User: The target is a predicted Fe-Mo cluster-binding protein of the NifX family, from Pseudomonadota.

Target sequence: MKVGSLKIGVSSQNFRTVTGHAGKGRRFMVYETYDGSEIQELERLDLPKEMALHEWNGQGEHPLFELDYLITGGCGEGFVRKMGSRGVMVRATAETDPVTAVKALLSNTLPPAAPHEHDHEHHDGHDHH

Starting minibinder: MKEVFRVIYELAELGKIIQMFAALRRLVKKNPALANQRVVVGGEDLTVREFLFKYNYLLSTPEGRERVRETRQEMVDYLRSQ

The two are predicted to dock like this:
């Protein structure tokens, strides 16, 4: 493998588009490329519930820590720091097509994440939960 | 080690900044003492650990990408000096 060759994950809960919430996510597509001209999908990760990073017990190796970059529709700052501490650089983006996002990462043109996409927050008007 | 640094700065010279950062992170993983060396870029005196972390964040915005372009030569000079 060339020194500059990259292993790039894309968070994708439907295995079709770039999705957000990477820290809670279990599904990722994994690509390999040197410069984006040839992109090979190596595998798809569909992690057990306990292996989503928010749920993970912290013991041993984790498949996400083998990546060079992780592309996601969004994530929390704690997720970025945890991944960064293990050598994985997280890039949030508004781009929704996985291969387009990988190419844009390599050409340094990846658009920034949209201003917070609001998922359904836990509505605290139901504090009885 | 110096030959690995040569490949890394050659990536930066070719404008392959993403590959350069990935390769440098992998080198630091294999040689943890490098994380504590100092580099001066963008008017800041940073450890290599701080440099890698900060400049990864800069790549996530258009403004930050411009700053990376402005400091590219400083990054090349540091790598070449190793």
């Amino acid at each position: 493998m060339k020194v500059g060759s990259l292993k790039i994950g894309v968070s994708s809960q439907n295995f079709r588009t770039v999705t957000g919430h990477a820290g809670k996510g279990r599904r990722f597509m994994v690509y390999e490329t040197y410069d984006g001209s040839e992109i090979q999908e190596l595998e798809r990760l569909d992690l057990p519930k306990e292996m989503a990073l928010h749920e993970w017990n912290g013991q041993g190796e984790h498949p996400l820590f083998e990546l060079d970059y992780l592309i996601t529709g969004g994530c929390g700052e704690g997720f970025v720091r945890k991944m960064g501490s293990r050598g994985v650089m997280v890039r949030a983006t508004a781009e929704t097509d996985p291969v387009t996002a990988v190419k844009a990462l390599l050409s340094n043109t990846l658009p920034p994440a949209a201003p917070h996409e609001h998922d359904h927050e836990h509505h605290d008007g139901h504090d009885h939960h | 080690m110096k030959e690995v640094f040569r490949v890394i700065y050659e990536l930066a010279e070719l404008g392959k900044i993403i590959q350069m950062f990935a390769a440098l992170r992998r080198l630091v993983k294999k040689n943890p003492a490098l994380a504590n060396q100092r580099v001066v870029v963008g008017g800041e005196d940073l450890t290599v650990r701080e440099f890698l972390f900060k400049y990864n964040y800069l790549l996530s915005t258009p403004e930050g990408r411009e700053r990376v372009r402005e400091t590219r030569q400083e990054m090349v000079d540091y790598l070449r000096s190793q």

All structures and binding outcomes here are computed predictions, with no measurements behind them. Is the interaction likely to be reinforced by the binder mutation I18L?

Expert: No, likely left as is. Either side chain, on binder helix 2, rests against target Tyr69, Leu105 and Leu106, and the backbone hydrogen bond to Tyr69 persists. This hydrophobic patch seems to accept both isomers. The parent sequence stays.

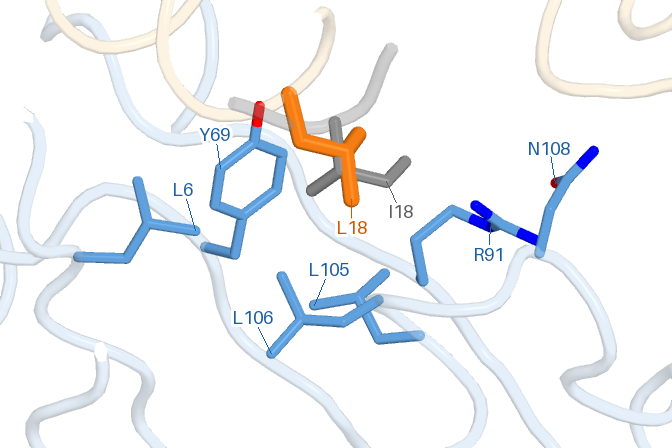
I18L near target Tyr69, Leu105 and Leu106, with the old side chain gray, the new one orange and target residues blue. Each close-up shows one of several predicted models, with close polar atoms joined by dashes; some don't hold up in repeat predictions, and the text doesn't count them.

User: Is A22K a gain or a loss for binding, in your view?

Expert: A large predicted loss. Binder Ala22 sits against target Asp68, and the lysine variant has no reliable placement. Lysine could pair with aspartate, but there is probably too little room.

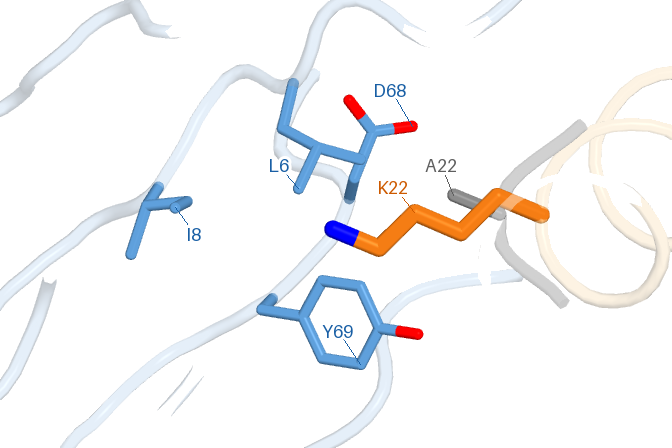
A22K laid onto the parent's pose, near target Leu6, Asp68 and Tyr69.

User: Would R26V/P62Q be expected to bind more weakly than the parent sequence, or more strongly?

Expert: Much more weakly, the predictions suggest. Binder Arg26 forms a salt bridge with target Asp68 and a hydrogen bond to the Ser5 backbone, while binder Pro62 touches target Pro112. The variant's pose is uncertain. Valine cannot replace those polar bonds, but either mutation could be responsible.

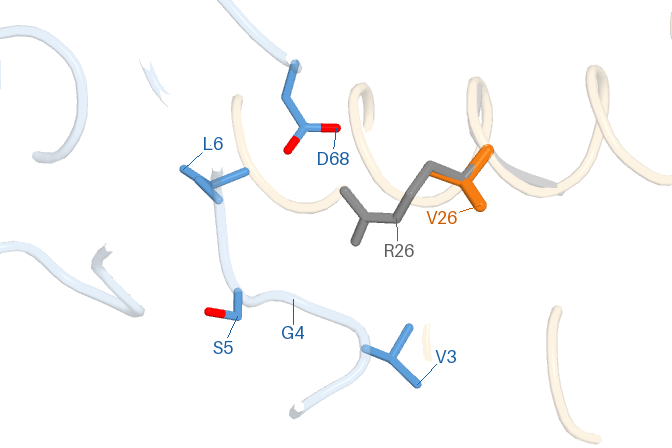
R26V laid onto the parent's pose, near target Ser5 and Asp68.

User: Assess whether R26E is likely to gain or lose affinity.

Expert: Likely to lose affinity. No dependable pose emerges, but glutamate would replace the salt bridge to target Asp68 with repulsion, suggesting that a positive charge matters here.

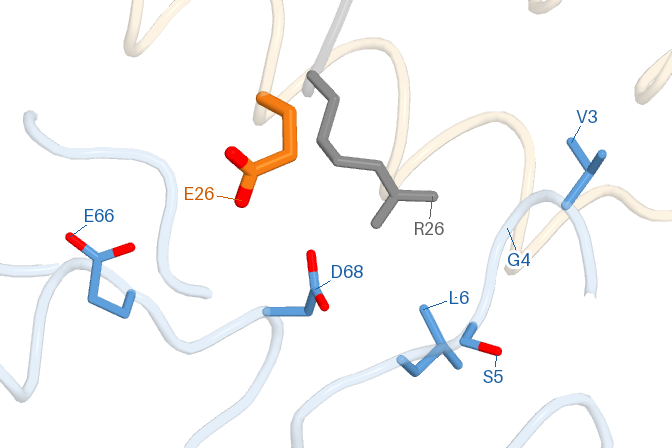
R26E with target Ser5, Glu66 and Asp68.

User: Is the interaction likely to be reinforced by A23G/R25K/R26E?

Expert: No, likely badly undermined. Binder Ala23 has no stable contact, whereas Arg25 hydrogen-bonds to target Tyr69 and the backbones of Asp68 and Gly87. The new contacts cannot be trusted. The charge reversal at 26 recurs and glycine may loosen helix 2, though this step cannot separate their effects.

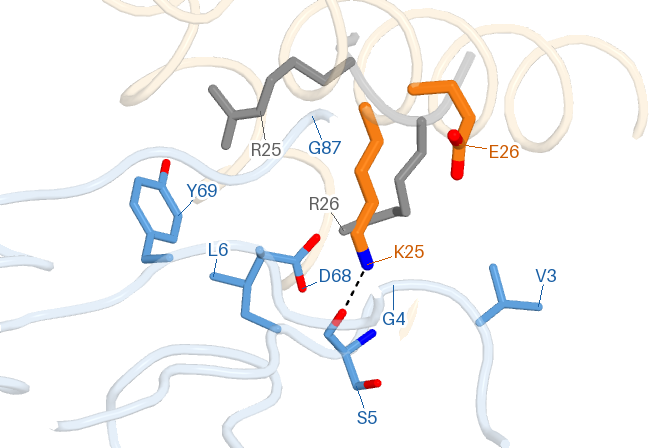
R25K and R26E with target Asp68, Tyr69 and Gly87.

User: Is Y57G a gain or a loss?

Expert: A predicted gain, giving a new parent sequence. Binder Tyr57, on helix 4, leans on target Val80. Glycine gives that up, while binder Leu11 gains contact with target Gly4. Removing the ring may let the binder settle differently.

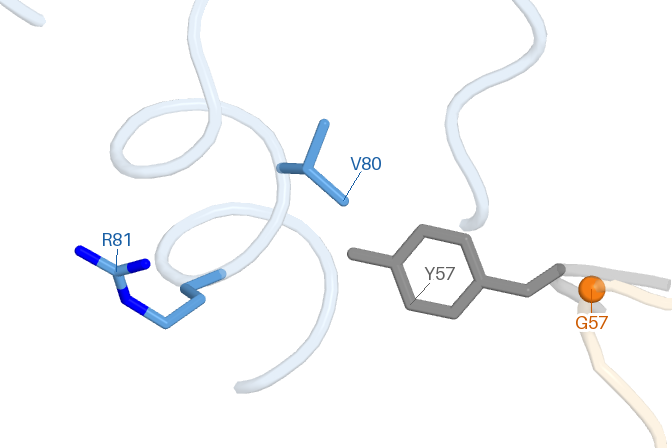
Y57G beside target Val80 and Arg81.

User: Would I18L/R25K/P62N be predicted to bind more weakly or more strongly?

Expert: More strongly, most likely, and all three carry forward. Binder Leu18 adds packing against target Leu6 and Leu105. Binder Lys25 forms a salt bridge with target Asp68, where arginine bonded to the backbone. Binder Asn62 replaces a now disengaged proline and hydrogen-bonds to target Arg91, Asn108 and Leu110. No single mutation can take the credit.

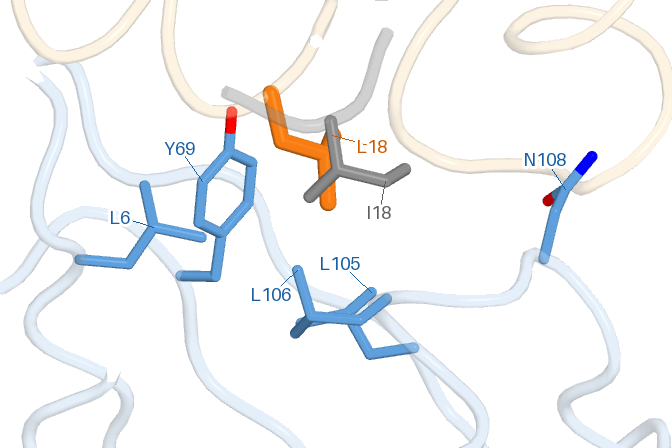
I18L among target Leu6, Tyr69, Leu105 and Leu106.

User: Assess whether V7I/F21H/N62D is likely to gain or lose affinity.

Expert: Likely to lose a great deal. In the parent sequence, Val7 touches target Val3, Phe21 grazes target Tyr69, and Asn62 makes its hydrogen bonds. Aspartate lacks asparagine's side-chain donor, which may matter, but with three mutations and no trustworthy pose, the cause stays open.

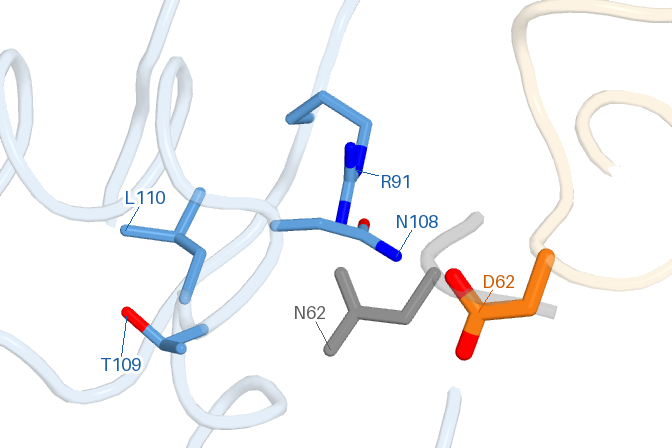
N62D with target Arg91, Asn108 and Leu110.

User: Is the interaction likely to be reinforced by T61D?

Expert: No, likely undermined. Binder Thr61, in a loop, brushes target Arg91 and Asn108, and aspartate brushes only Asn108. Although binder Asn62 and Arg65 gain hydrogen bonds there, packing against target Val3, Tyr34 and Leu105 disappears, suggesting an unfavorable shift of the binder.

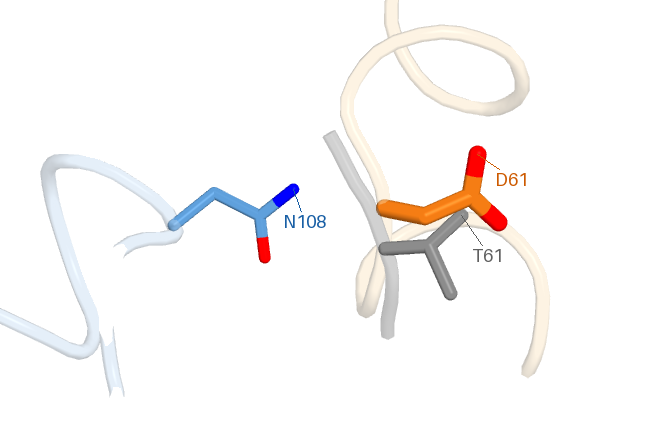
T61D near target Asn108, with the old binder laid onto the new pose.

User: Do you see Y78F as a gain or a loss?

Expert: A large predicted gain, and it joins the parent sequence. Neither residue at this helix 5 position holds a target contact, so the effect seems indirect, perhaps through the binder's own packing once the hydroxyl is gone. Elsewhere, binder Asn56 gains a hydrogen bond to the backbone of target Met89, and binder Ser60 settles against that methionine.

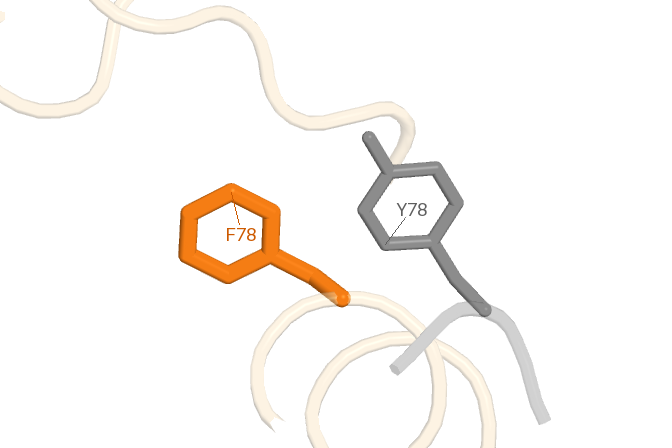
Y78F with the old binder laid onto the new pose and no target residue close enough to draw.

User: Would L11E/L59K/R65S be expected to bind more weakly or more strongly?

Expert: Far more weakly, according to the predictions. Binder Leu11 and Leu59 cover target Tyr34 and Met89 respectively, and binder Arg65 bonds to the backbones of target Leu105 and Leu106. The variant cannot be placed reliably. Charging two hydrophobic contacts and shortening the arginine could each contribute.

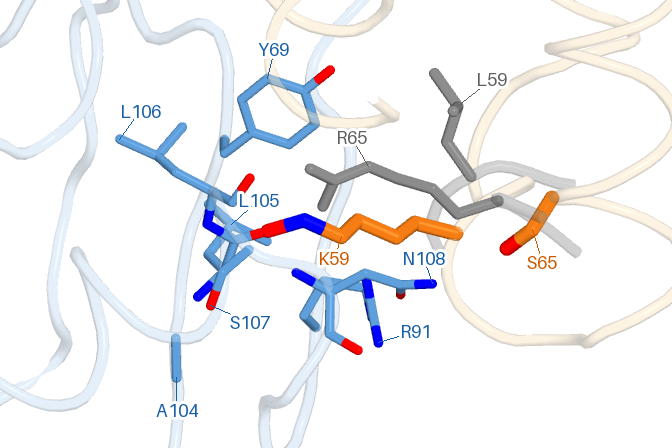
L59K and R65S with target Arg91, Leu105, Leu106 and Asn108.

User: Assess whether N56W/N62K is likely to gain or lose affinity.

Expert: Likely to lose heavily. Binder Asn56 contacts target Met89, and tryptophan spreads further, over target Asp68, Tyr69 and Gly87. However, binder Lys62 keeps none of asparagine's bonds, and Leu18 loses its hydrogen bond to target Tyr69 and its packing against Leu105 and Leu106. A broader local contact may come at the expense of the surrounding fit.

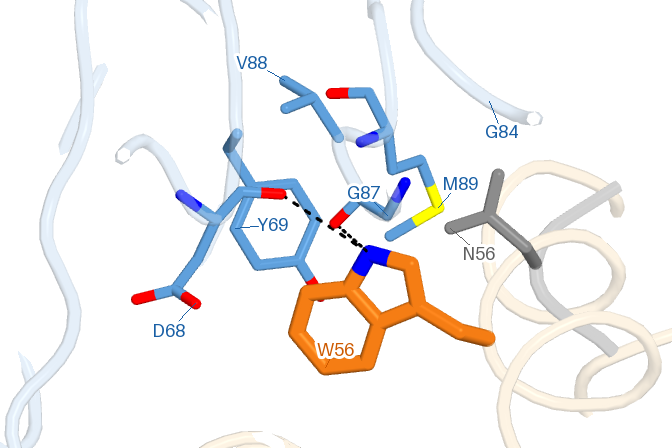
N56W with target Asp68, Tyr69, Gly87 and Met89.

User: Is the interaction likely to be reinforced by K25R/N62P?

Expert: No, likely severely undermined. Binder Arg25 keeps lysine's contact with target Gly87 and adds hydrogen bonds to Asp68 and Tyr69. Binder Pro62 gives up the bonds to target Arg91, Asn108 and Leu110, which is the more plausible cause, although it is not isolated.

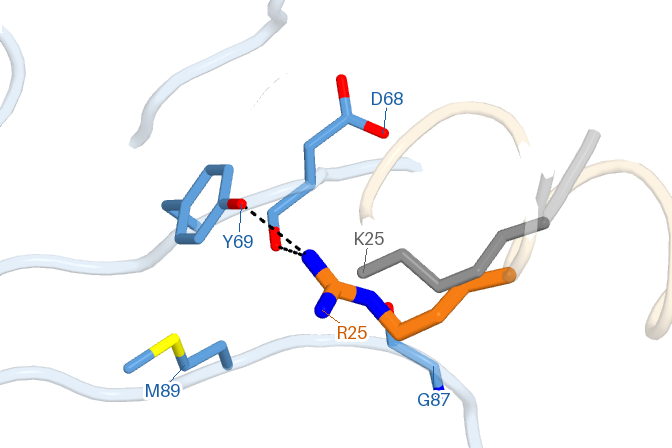
K25R with target Asp68, Tyr69 and Gly87.

User: Is Y9A/I17F a gain or a loss?

Expert: A predicted gain, so both are kept. Binder position 9 has no lasting contact either way, and Phe17 only skims target Tyr69, which isoleucine does not engage. These contacts explain little. Elsewhere, binder Lys25 gains bonds to target Leu67 and Asp68, and binder Phe53 meets target Ser85, while binder Asn56 leaves target Met89.

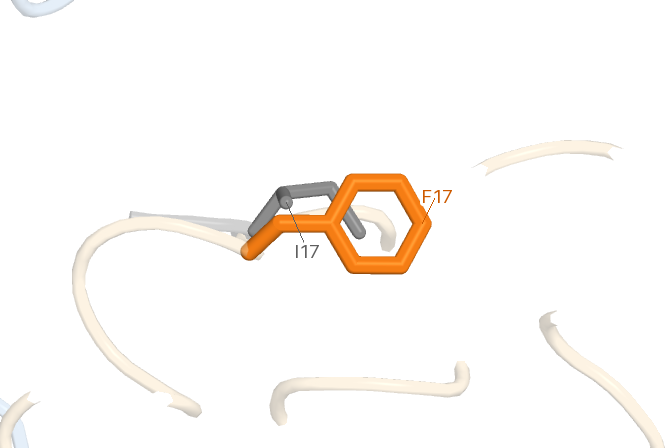
I17F, with no target residue near enough to draw.

User: Would A22L be predicted to bind more weakly or more strongly?

Expert: Much more weakly, most likely. Binder Ala22 still nestles against target Asp68, and leucine leaves no credible pose. Both a charged and a hydrophobic replacement fare badly, which points to size as the problem.

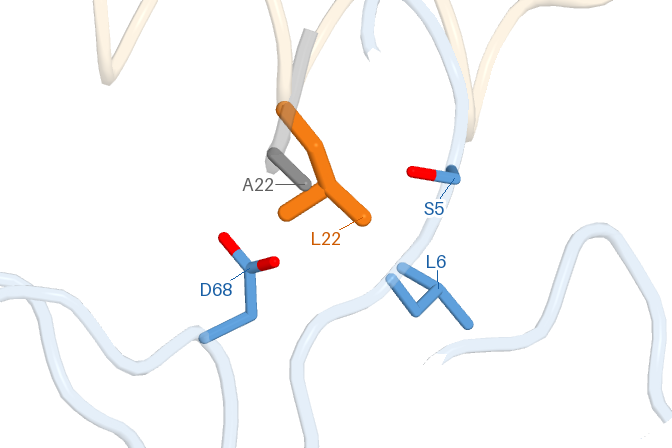
A22L laid onto the parent's pose, near target Ser5, Leu6 and Asp68.

User: Assess whether F53V/N62P is likely to gain or lose affinity.

Expert: Likely to gain affinity, and both enter the parent sequence. Binder Phe53 touches target Gly84 and Ser85, while valine touches only Ser85. Binder Asn62 already lacks stable contacts in this parent, so proline may now cost little. The contacts do not explain the gain itself.

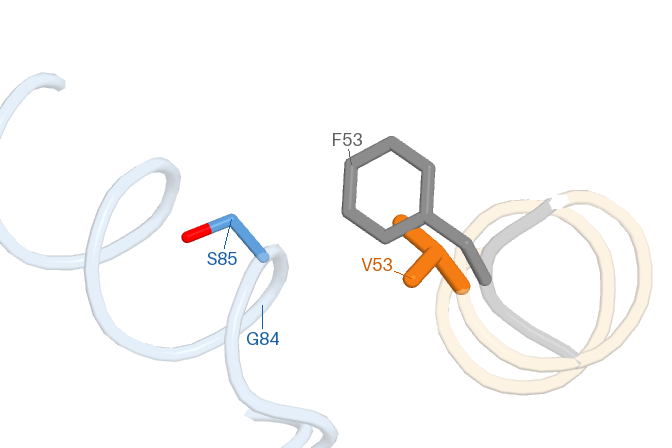
F53V beside target Gly84 and Ser85.

User: Is the interaction likely to be reinforced by Q19Y?

Expert: No, likely greatly undermined. Binder Gln19 fits against target Gly4, Leu6 and Tyr34, hydrogen-bonding to the Tyr34 backbone. Tyrosine also reaches target Ser5 and Asp35 and bonds to the Gly36 backbone instead, while binder Leu11 and Val53 lose their packing. The ring may push the binder out of position.

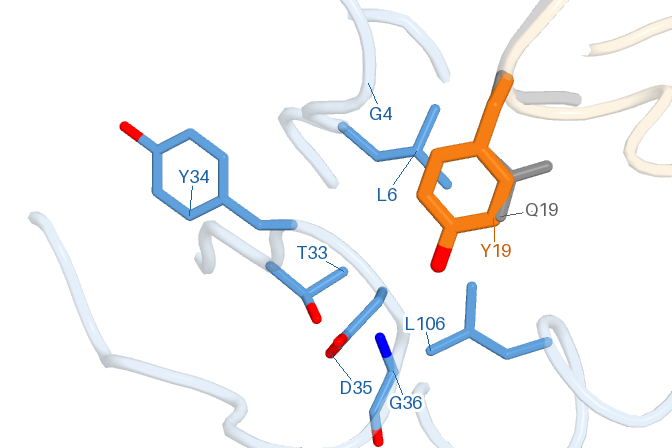
Q19Y with target Gly4, Leu6, Tyr34, Asp35 and Gly36.

User: Is K25R alone a gain or a loss?

Expert: Seemingly neither. It is a predicted wash, so lysine stays. Both residues form a salt bridge with target Asp68, lie against Gly87 and bond to nearby target backbone. This supports attributing the K25R/N62P loss to position 62, though the parent sequence differs.

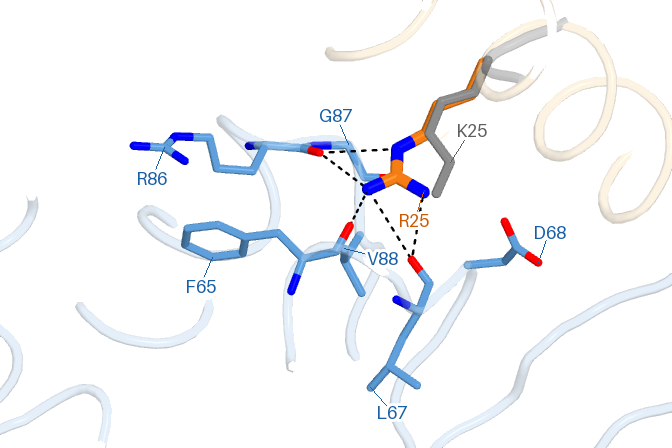
K25R with target Phe65, Leu67, Asp68, Arg86 and Gly87.

User: Which design ranks best overall, and what does this target want from a binder?

Expert: The best carries Y9A/I17F/I18L/R25K/F53V/Y57G/Y78F and is predicted to bind far better than the start, with a confidently modelled interface.

Its sequence: MKEVFRVIAELAELGKFLQMFAALKRLVKKNPALANQRVVVGGEDLTVREFLVKYNGLLSTPEGRERVRETRQEMVDFLRSQ

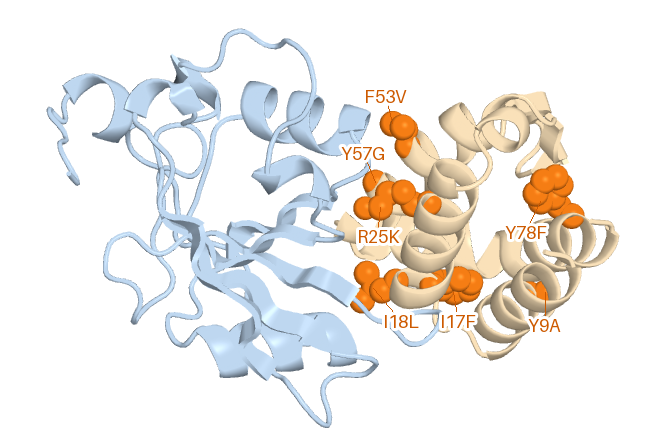
The final complex, with the target pale blue, the binder pale orange and side chains that differ from the start as orange spheres.

The predictions favor an interface centered on binder helix 2. Position 18 suits leucine or isoleucine against target Tyr69, Leu105 and Leu106. Position 19 suits glutamine, bonded to the backbone of target Tyr34. Around target Asp68, the binder does best with a small alanine at 22, lysine or arginine at 25, and arginine at 26.

In supporting roles, binder Val7 and Leu11 cover target Val3 and Tyr34, and binder Lys29 pairs with target Glu66. Binder Val53, Asn56, Ser60 and Arg65 meet target Ser85, Tyr69, Met89 and Asn108 respectively. Glycine at 57 and phenylalanine at 78 are favored over tyrosine despite making no stable contact, while Asn62 seems useful only where its hydrogen bonds form.

The predictions argue against bulk at binder position 22, tyrosine at 19, and acidic residues at 26 or 61.